Minibinder against a Holliday junction resolvase: residue-by-residue notes on one interface

The target is a Holliday junction resolvase from a Chloroflexota bacterium, an enzyme of the family that cuts four-way DNA junctions; the chain used may be only one domain of it. The chemical problem is a mixed surface. An exposed strand, Phe105 to Leu108, offers backbone hydrogen bonds. Beside it lie greasy side chains (Leu61, Ile99, Val112, Leu115, Trp116), and around them sit positive charges (Arg62, Lys69, Lys103, Arg107) and one negative one, Glu122. A binder has to cover the grease, pair with the strand and match the charges, all at once.

Target sequence: MSLNARNKGASGERELARWLHTNMKLDKLPERNLEQVRHGGSDLLVYPFFFECKRVECLDLRSWWIQVKTEAEKEDAIPVVAFRQNRKQWEFLISASHIGLDKSFVRLNHDVFLLWAANVLESV

The starting binder is an 87-residue minibinder. Its N-terminal segment, residues 5 to 9, runs along the target strand, while its first and third helices cover the greasy patch.

Starting binder sequence: SEEERFIDLNPYVDAALKAKTIEEQADAIAKSVIYFIENEGDEEEGESFMNLLISLVARKNEYSEEEVEELRELTEERVEEYKEARR

The predicted pose of the binder on its target:
Amino acid sequence: MSLNARNKGASGERELARWLHTNMKLDKLPERNLEQVRHGGSDLLVYPFFFECKRVECLDLRSWWIQVKTEAEKEDAIPVVAFRQNRKQWEFLISASHIGLDKSFVRLNHDVFLLWAANVLESV
Amino acid sequence: SEEERFIDLNPYVDAALKAKTIEEQADAIAKSVIYFIENEGDEEEGESFMNLLISLVARKNEYSEEEVEELRELTEERVEEYKEARR
């Protein structure tokens, strides 16, 4: 039995974990945040980042950003939304404050995100 | 409104990340900074944005401290040149 809507978050989260592991050259495959399992959400904690994963076709960027800020605050982590549509690359949302802009959040494609994240990792 | 705003960073960085020489990179960054100041922020925010773009280009090209400084100096010159041309 396969339901198209069932556990799409878990599948997308696993896809993101493998992508992050490969592209950020992580020692270990990122693991799910245990608290999020009960909410049906998709999140990964990869220090210092807290990722909210959205593997969907319909974009809702502002709502997603509000959600990830709330969850990352609990973890004392840098909030990041990772989203991907079919046959496209991952894209990311981050706080404008991390890039010195008087804006609330910034949309990045995957390669710009990796450059920014590498800079953040070097400074921690 | 009180809702958070966003900016798509990709159009601002694309030319600079594709450019091959420090001169081309400085020119692309300066154009993006000027566009940002005219459309998104103020000059103080524009300086922060410039520093971000320089850091991304430097990371991609694995520039030394000396190369980063060369990129910064040329970028600042181009920003001033474009500001003067637009007055």

Whether a mutation strengthened, weakened or left binding unchanged was decided by computation, and the structures are computed models too; nothing here was measured. Each variant was compared with the reference, meaning the best design up to that point. Try guessing each outcome from the first sentences before reading on.

1. Arg59Gln, on the third helix. In the reference, Arg59 lay against the target's Leu115, Ala118 and Asn119, hydrogen-bonded to Asn119 and formed a salt bridge with Glu122. The variant was predicted to bind much worse, so the reference stayed as it was. Gln59 kept contact with Leu115 and hydrogen-bonded to its backbone, but the other contacts were gone. The likely reason is charge: neutral Gln cannot form a salt bridge with Glu122.

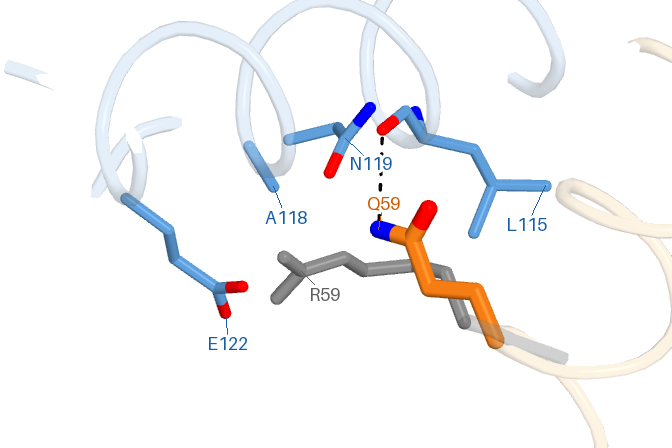
Arg59Gln near target residues Leu115, Ala118, Asn119 and Glu122, with the old side chain gray, the new one orange and the target's residues blue. In every panel, a dashed line is a polar contact in that particular model; some don't hold up in repeat predictions, and the text doesn't count them.

2. Ile7Tyr, on the N-terminal strand. Ile7 contributed two backbone hydrogen bonds, to the target's Phe105 and Arg107, with no notable side-chain contact. The mutation was predicted to be damaging, and the reference was kept. Both backbone bonds survived, and Tyr7 even touched Leu101, Ser104 and Val106. More contact did not mean a better prediction; perhaps the large ring is too bulky for this position.

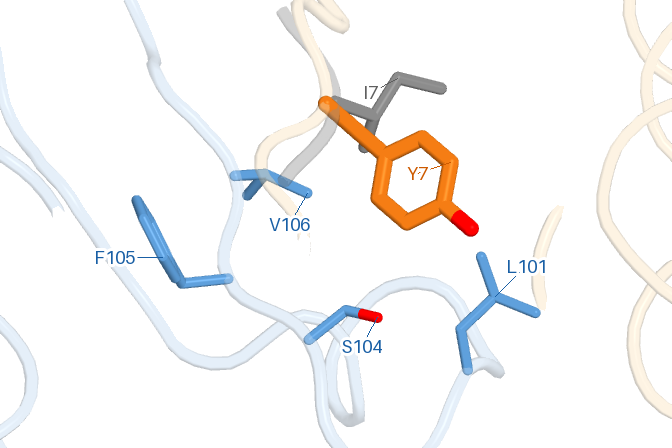
Ile7Tyr with target residues Leu101, Ser104, Phe105 and Val106.

3. Arg5Phe, in the loop just before that strand. Arg5 made a backbone hydrogen bond to Phe105, but its positive charge sat close to the target's Lys103. This variant was predicted to bind about as well as the reference, which was not replaced. Phe5 rested on Arg62 and paired through its backbone with Ser104 and Phe105. Meanwhile the binder's Glu3 and Glu4 lost their salt bridges to Arg62 and Lys69, so relief from like charges may have been offset by those losses.

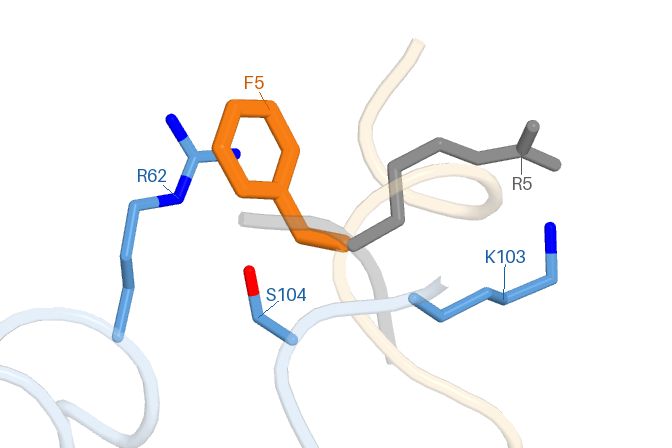
Arg5Phe with target residues Arg62, Lys103 and Ser104.

4. Asn10Gln, at the start of the first helix. Asn10 sat against the target's Leu108 and Asn109, and its side chain hydrogen-bonded to the backbone of Asn109. The variant was predicted to bind more weakly, and the reference stood. Gln10 kept the hydrogen bond and the contact with Asn109 but lost Leu108. The amide group is the same, so the extra length of Gln is the probable culprit.

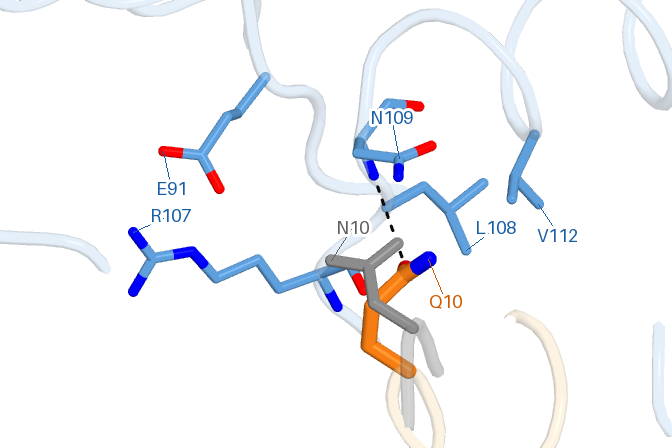
Asn10Gln with target residues Glu91, Arg107, Leu108, Asn109 and Val112.

5. Asp8Ala, on the N-terminal strand. Asp8 made only marginal contact with the target's Arg107. Even so, the mutation was predicted to be damaging and was not carried forward. Ala8 had no lasting contact with the target, and the binder's Asn10 and Val13 lost their contacts with Leu108 and Val112. Removing a negative charge close to a positive Arg probably cost something, although the original contact was slim.

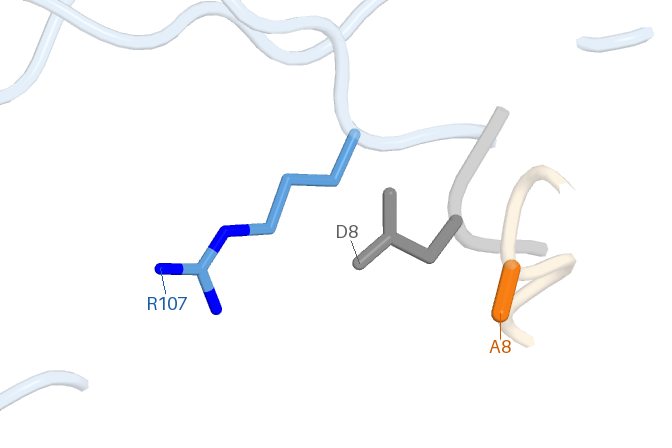
Asp8Ala with target residue Arg107.

6. Leu9Tyr, in the loop between strand and first helix. Leu9 covered the target's Val106 and Leu108 and made a backbone hydrogen bond with Arg107. The variant was predicted to bind far more weakly, leaving the reference in place. Tyr9 reached Leu108, Asn109 and Val112 and gained a hydrogen bond to Asn109, but the contact with Val106 and the backbone bond to Arg107 disappeared. The new polar bond apparently did not make up for the lost strand pairing.

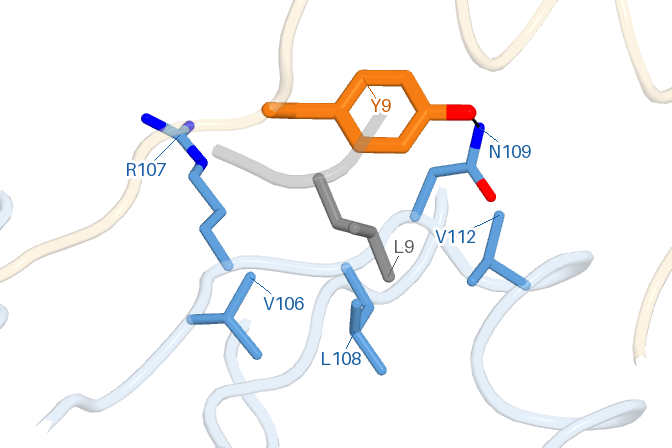
Leu9Tyr with target residues Val106, Arg107, Leu108, Asn109 and Val112.

7. Phe49Tyr, on the third helix. Phe49 had no lasting contact with the target in the reference. The variant was predicted to bind worse, and it was dropped. Tyr49 only grazed Ile99, while the binder's Glu4 and Arg5 picked up contacts with Lys103 and Ser104. None of this accounts for the loss.

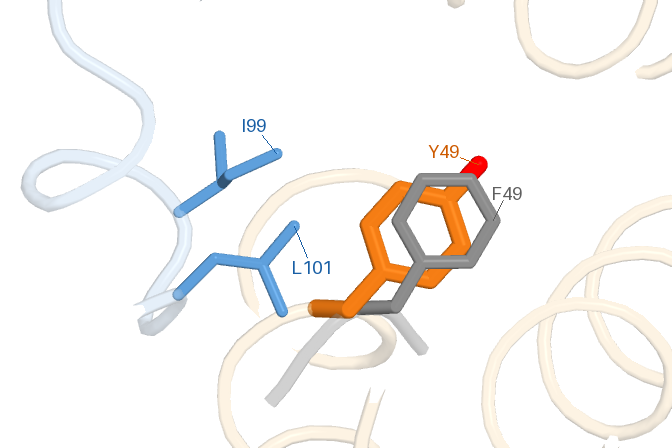
Phe49Tyr with target residues Ile99 and Leu101.

8. Phe49Trp, at the same position, again replacing a Phe without a steady target contact. This mutation, too, was predicted to be damaging, and the reference remained. Trp49 now lay on Leu101, and Glu2 of the binder gained a salt bridge with Lys103, whereas Leu9 let go of Val106. The contacts do not settle the matter; both replacements at 49 suggest only that Phe suits the position better.

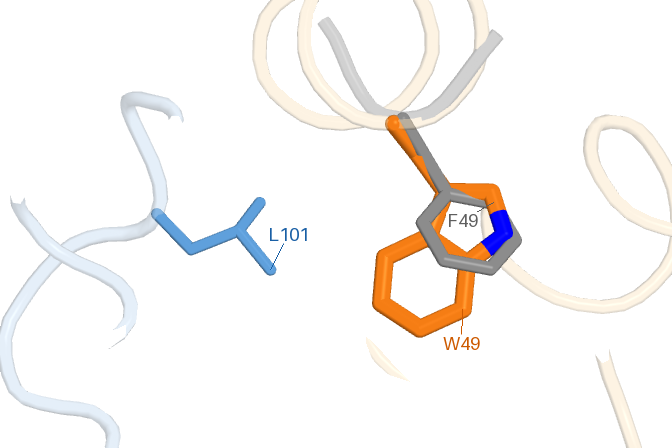
Phe49Trp with target residue Leu101.

9. Asn10Thr, back at the start of the first helix. As before, Asn10 touched Leu108 and Asn109 and hydrogen-bonded to the backbone of Asn109. The variant was predicted to bind much more weakly, and the reference did not change. Thr10 hydrogen-bonded to the backbone of Arg107 instead and lost both earlier contacts. Thr is shorter and has no amide, which may be why it could not stand in for Asn.

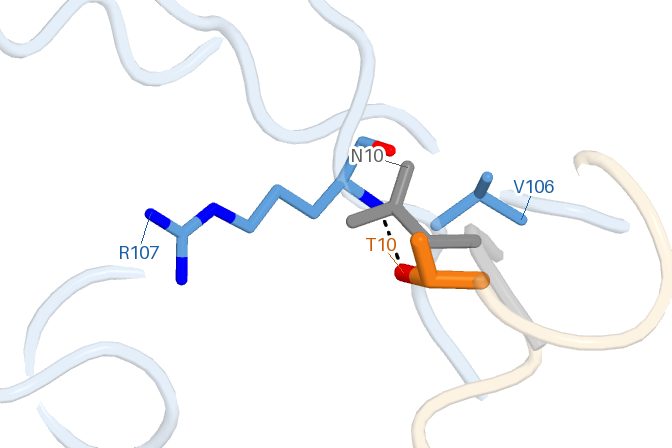
Asn10Thr with target residues Val106 and Arg107, the old binder laid onto the new pose.

10. Leu52Phe, on the third helix. Leu52 rested on the target's Ile99. The mutation was predicted to be advantageous, and this variant became the new reference. Phe52 kept Ile99 and added Trp116, while Leu9 of the binder exchanged Val106 for Ile99. A larger, aromatic side chain probably covers more of this greasy patch.

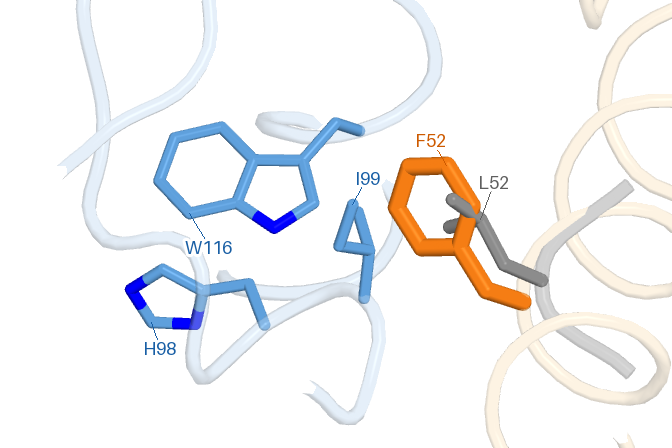
Leu52Phe with target residues His98, Ile99 and Trp116.

11. Phe52Tyr, at the position just changed. Phe52 touched Ile99 and Trp116. The variant was predicted to bind far worse, and Phe52 was retained. Tyr52 touched the same two residues, so the listed contacts do not explain the drop. The one chemical difference is a hydroxyl group, and its polarity may be unwelcome in such greasy surroundings.

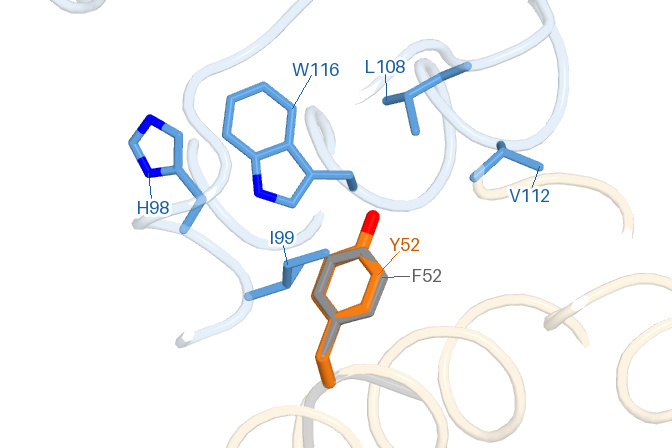
Phe52Tyr with target residues His98, Ile99, Leu108, Val112 and Trp116.

12. Glu40Arg, on the second helix. Glu40 had formed a salt bridge with Lys103 in the starting model, but in the current reference it only brushed Leu101. The charge reversal was predicted to be tolerated, with binding essentially unchanged, and it was not adopted. Arg40 made a similarly slight contact with Ser104. With so little contact on either side, the charge here may matter little.

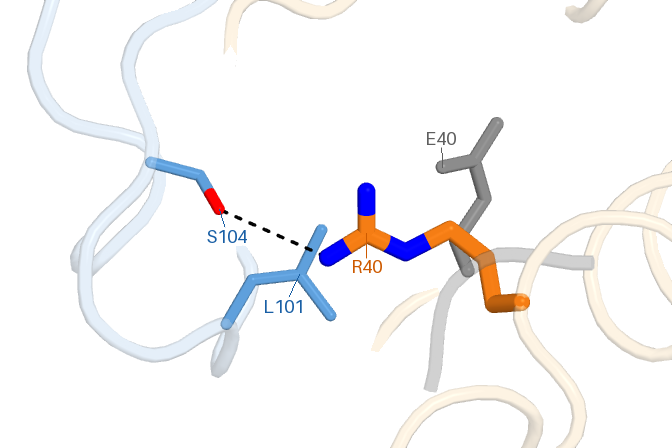
Glu40Arg with target residues Leu101 and Ser104.

13. Glu4Ser, in the N-terminal loop. Glu4 was joined to the target's Arg62 by a hydrogen bond from its own backbone, not its side chain. The variant was predicted to bind about equally well, and the reference was kept. Ser4 had no lasting target contact. Elsewhere, Leu9 regained Val106 and Asn10 hydrogen-bonded to Asn109, while Ile7 lost Val106; these shifts may roughly cancel.

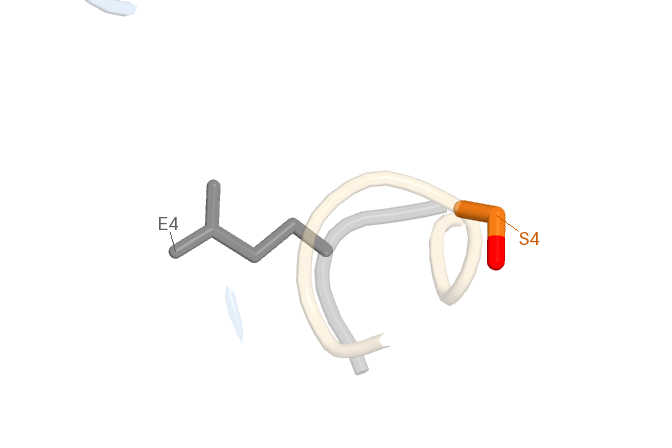
Glu4Ser, with the old binder laid onto the new pose and no target residue close enough to be drawn.

14. Phe52Thr, on the third helix once more. Phe52 covered Ile99 and Trp116. The mutation was predicted to be damaging, so Phe52 stayed. Thr52 still touched Ile99 but not Trp116, and Leu9 and Phe49 of the binder both lost Ile99. Thr is smaller and more polar than Phe, so it probably leaves this patch poorly covered.

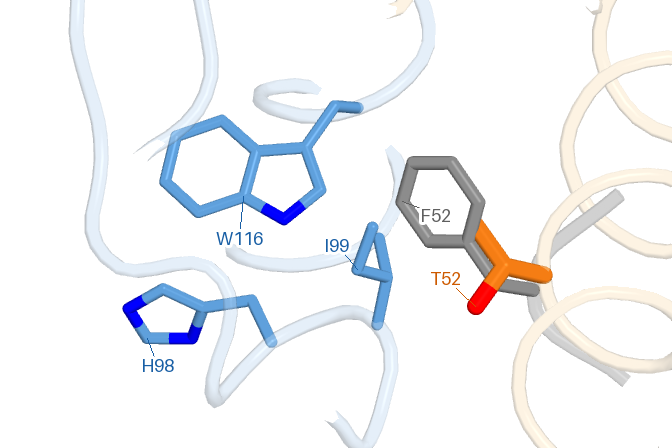
Phe52Thr with target residues His98, Ile99 and Trp116.

15. Glu3Gln, near the N-terminus. Glu3 made only glancing contact with Lys103. The variant was predicted to bind about as tightly as the reference, which was left alone. Gln3 lay against Arg62, and Glu4 gained a contact with Ser104. Losing the negative charge seems to have cost little, perhaps because Glu3 was hardly engaged.

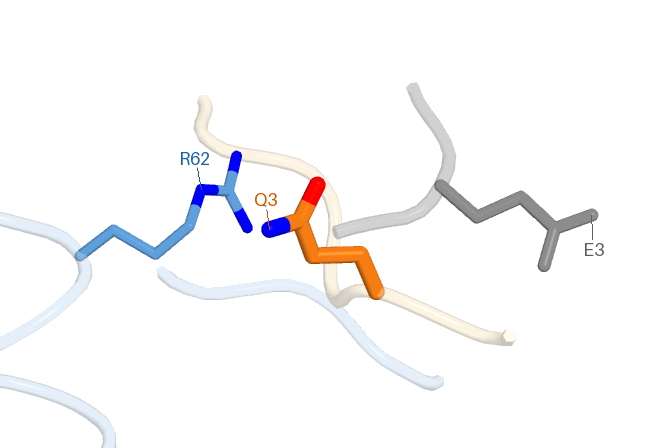
Glu3Gln with target residue Arg62, the old binder laid onto the new pose.

16. Ser55Leu, on the third helix. Ser55 hydrogen-bonded to the target's Asn119, including through its backbone. The mutation was predicted to be tolerated, with no real change in binding, and the reference carried on. Leu55 sat against Asn119 without those hydrogen bonds, and Phe52 lost Trp116. Added greasy surface may have balanced the lost polar contacts.

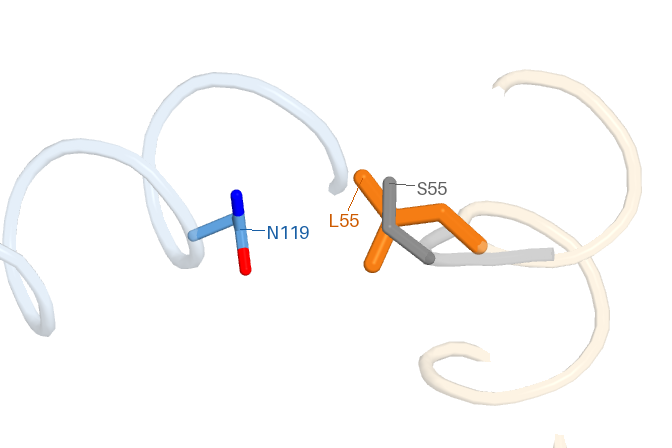
Ser55Leu with target residue Asn119.

17. Leu56Trp, one residue along the same helix. Leu56 covered Leu115 and Trp116. The variant was predicted to bind at much the same level, and Leu56 was kept. Trp56 touched Val112 and Leu115 instead, while Leu17 of the binder lost Leu115. One greasy side chain replaced another, which may be why little changed.

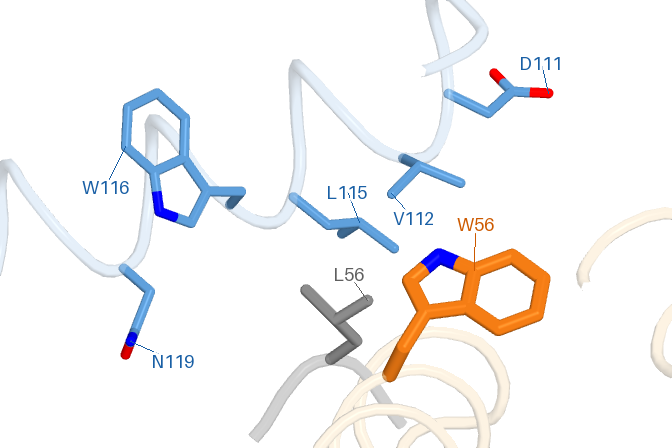
Leu56Trp with target residues Asp111, Val112, Leu115, Trp116 and Asn119.

18. Lys60Glu, farther along the third helix. Lys60 lay against Leu115. This charge reversal was also predicted to be tolerated, neither helping nor hurting noticeably, and it was not taken up. Glu60 touched the same Leu115. Since that partner is uncharged, the sign of the charge probably counts for little.

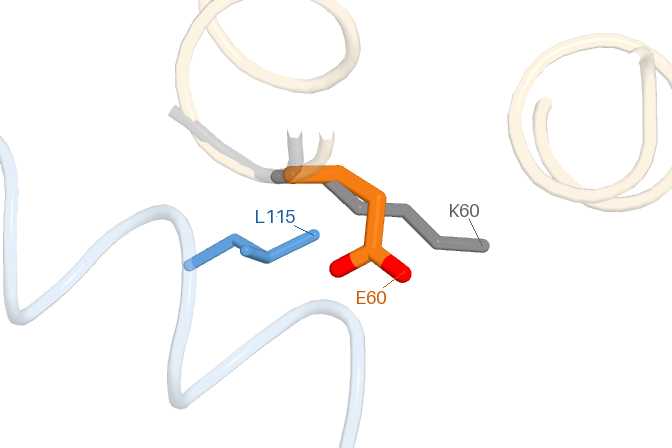
Lys60Glu with target residue Leu115.

19. Ile7Val, on the N-terminal strand. Ile7 now touched Val106 as well as making its backbone hydrogen bonds to Phe105 and Arg107. The variant was predicted to bind better, and it became the reference. Val7 kept both backbone bonds and touched Lys103 in place of Val106. Glu4 gained Arg62, Ile66 and a hydrogen bond to Ser104, though Phe6, Leu9 and Asn10 each lost a contact. A smaller greasy side chain may fit better here, but the mixed contacts do not prove it.

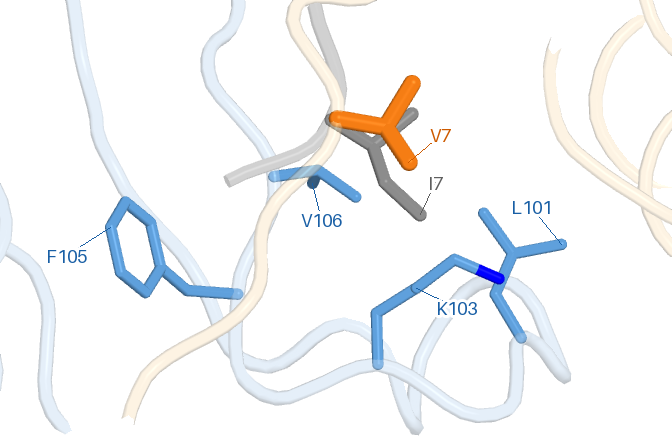
Ile7Val with target residues Leu101, Lys103, Phe105 and Val106.

The overall best design is therefore the starting binder with Leu52Phe + Ile7Val, predicted to bind far better than the start, with a confidently modelled interface.

Final binder sequence: SEEERFVDLNPYVDAALKAKTIEEQADAIAKSVIYFIENEGDEEEGESFMNFLISLVARKNEYSEEEVEELRELTEERVEEYKEARR

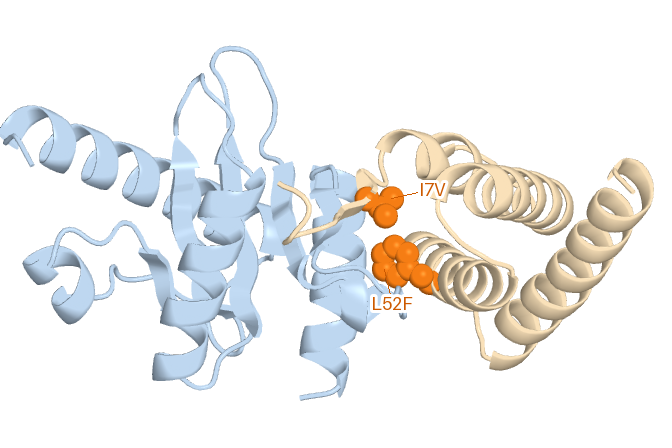
The whole final complex, target pale blue and binder pale orange, with the side chains that differ from the start as orange spheres.

What does this target want from a binder? The predictions favor a strand laid along Phe105 to Arg107, with a compact greasy residue at position 7: Val ranked above Ile, and Ile above Tyr. Leu at position 9 serves the same edge, and Tyr there was predicted to be very damaging. Asp8 is worth keeping near Arg107; in the final model it forms a salt bridge with it.

At position 10 the predictions favor Asn, whose side chain reaches the backbone of Asn109. Neither the longer Gln nor the shorter Thr replaced it.

On the third helix, position 52 favors a large, purely greasy aromatic against Ile99 and Trp116. Phe ranked above Leu, while Tyr and Thr both lost ground, so avoid polarity there. Position 59 needs a positive charge for Glu122. Phe49 is best left alone, although its contacts do not say why.

Other positions look forgiving. Single changes at 3, 4, 5, 40, 55, 56 and 60 were predicted to make little difference, but they were never combined, so their joint effect is unknown. The broader lesson is to judge a mutation by how well it suits its surroundings, not by how many contacts it adds: Ile7Tyr and Phe49Trp both gained contacts and were still predicted to bind worse.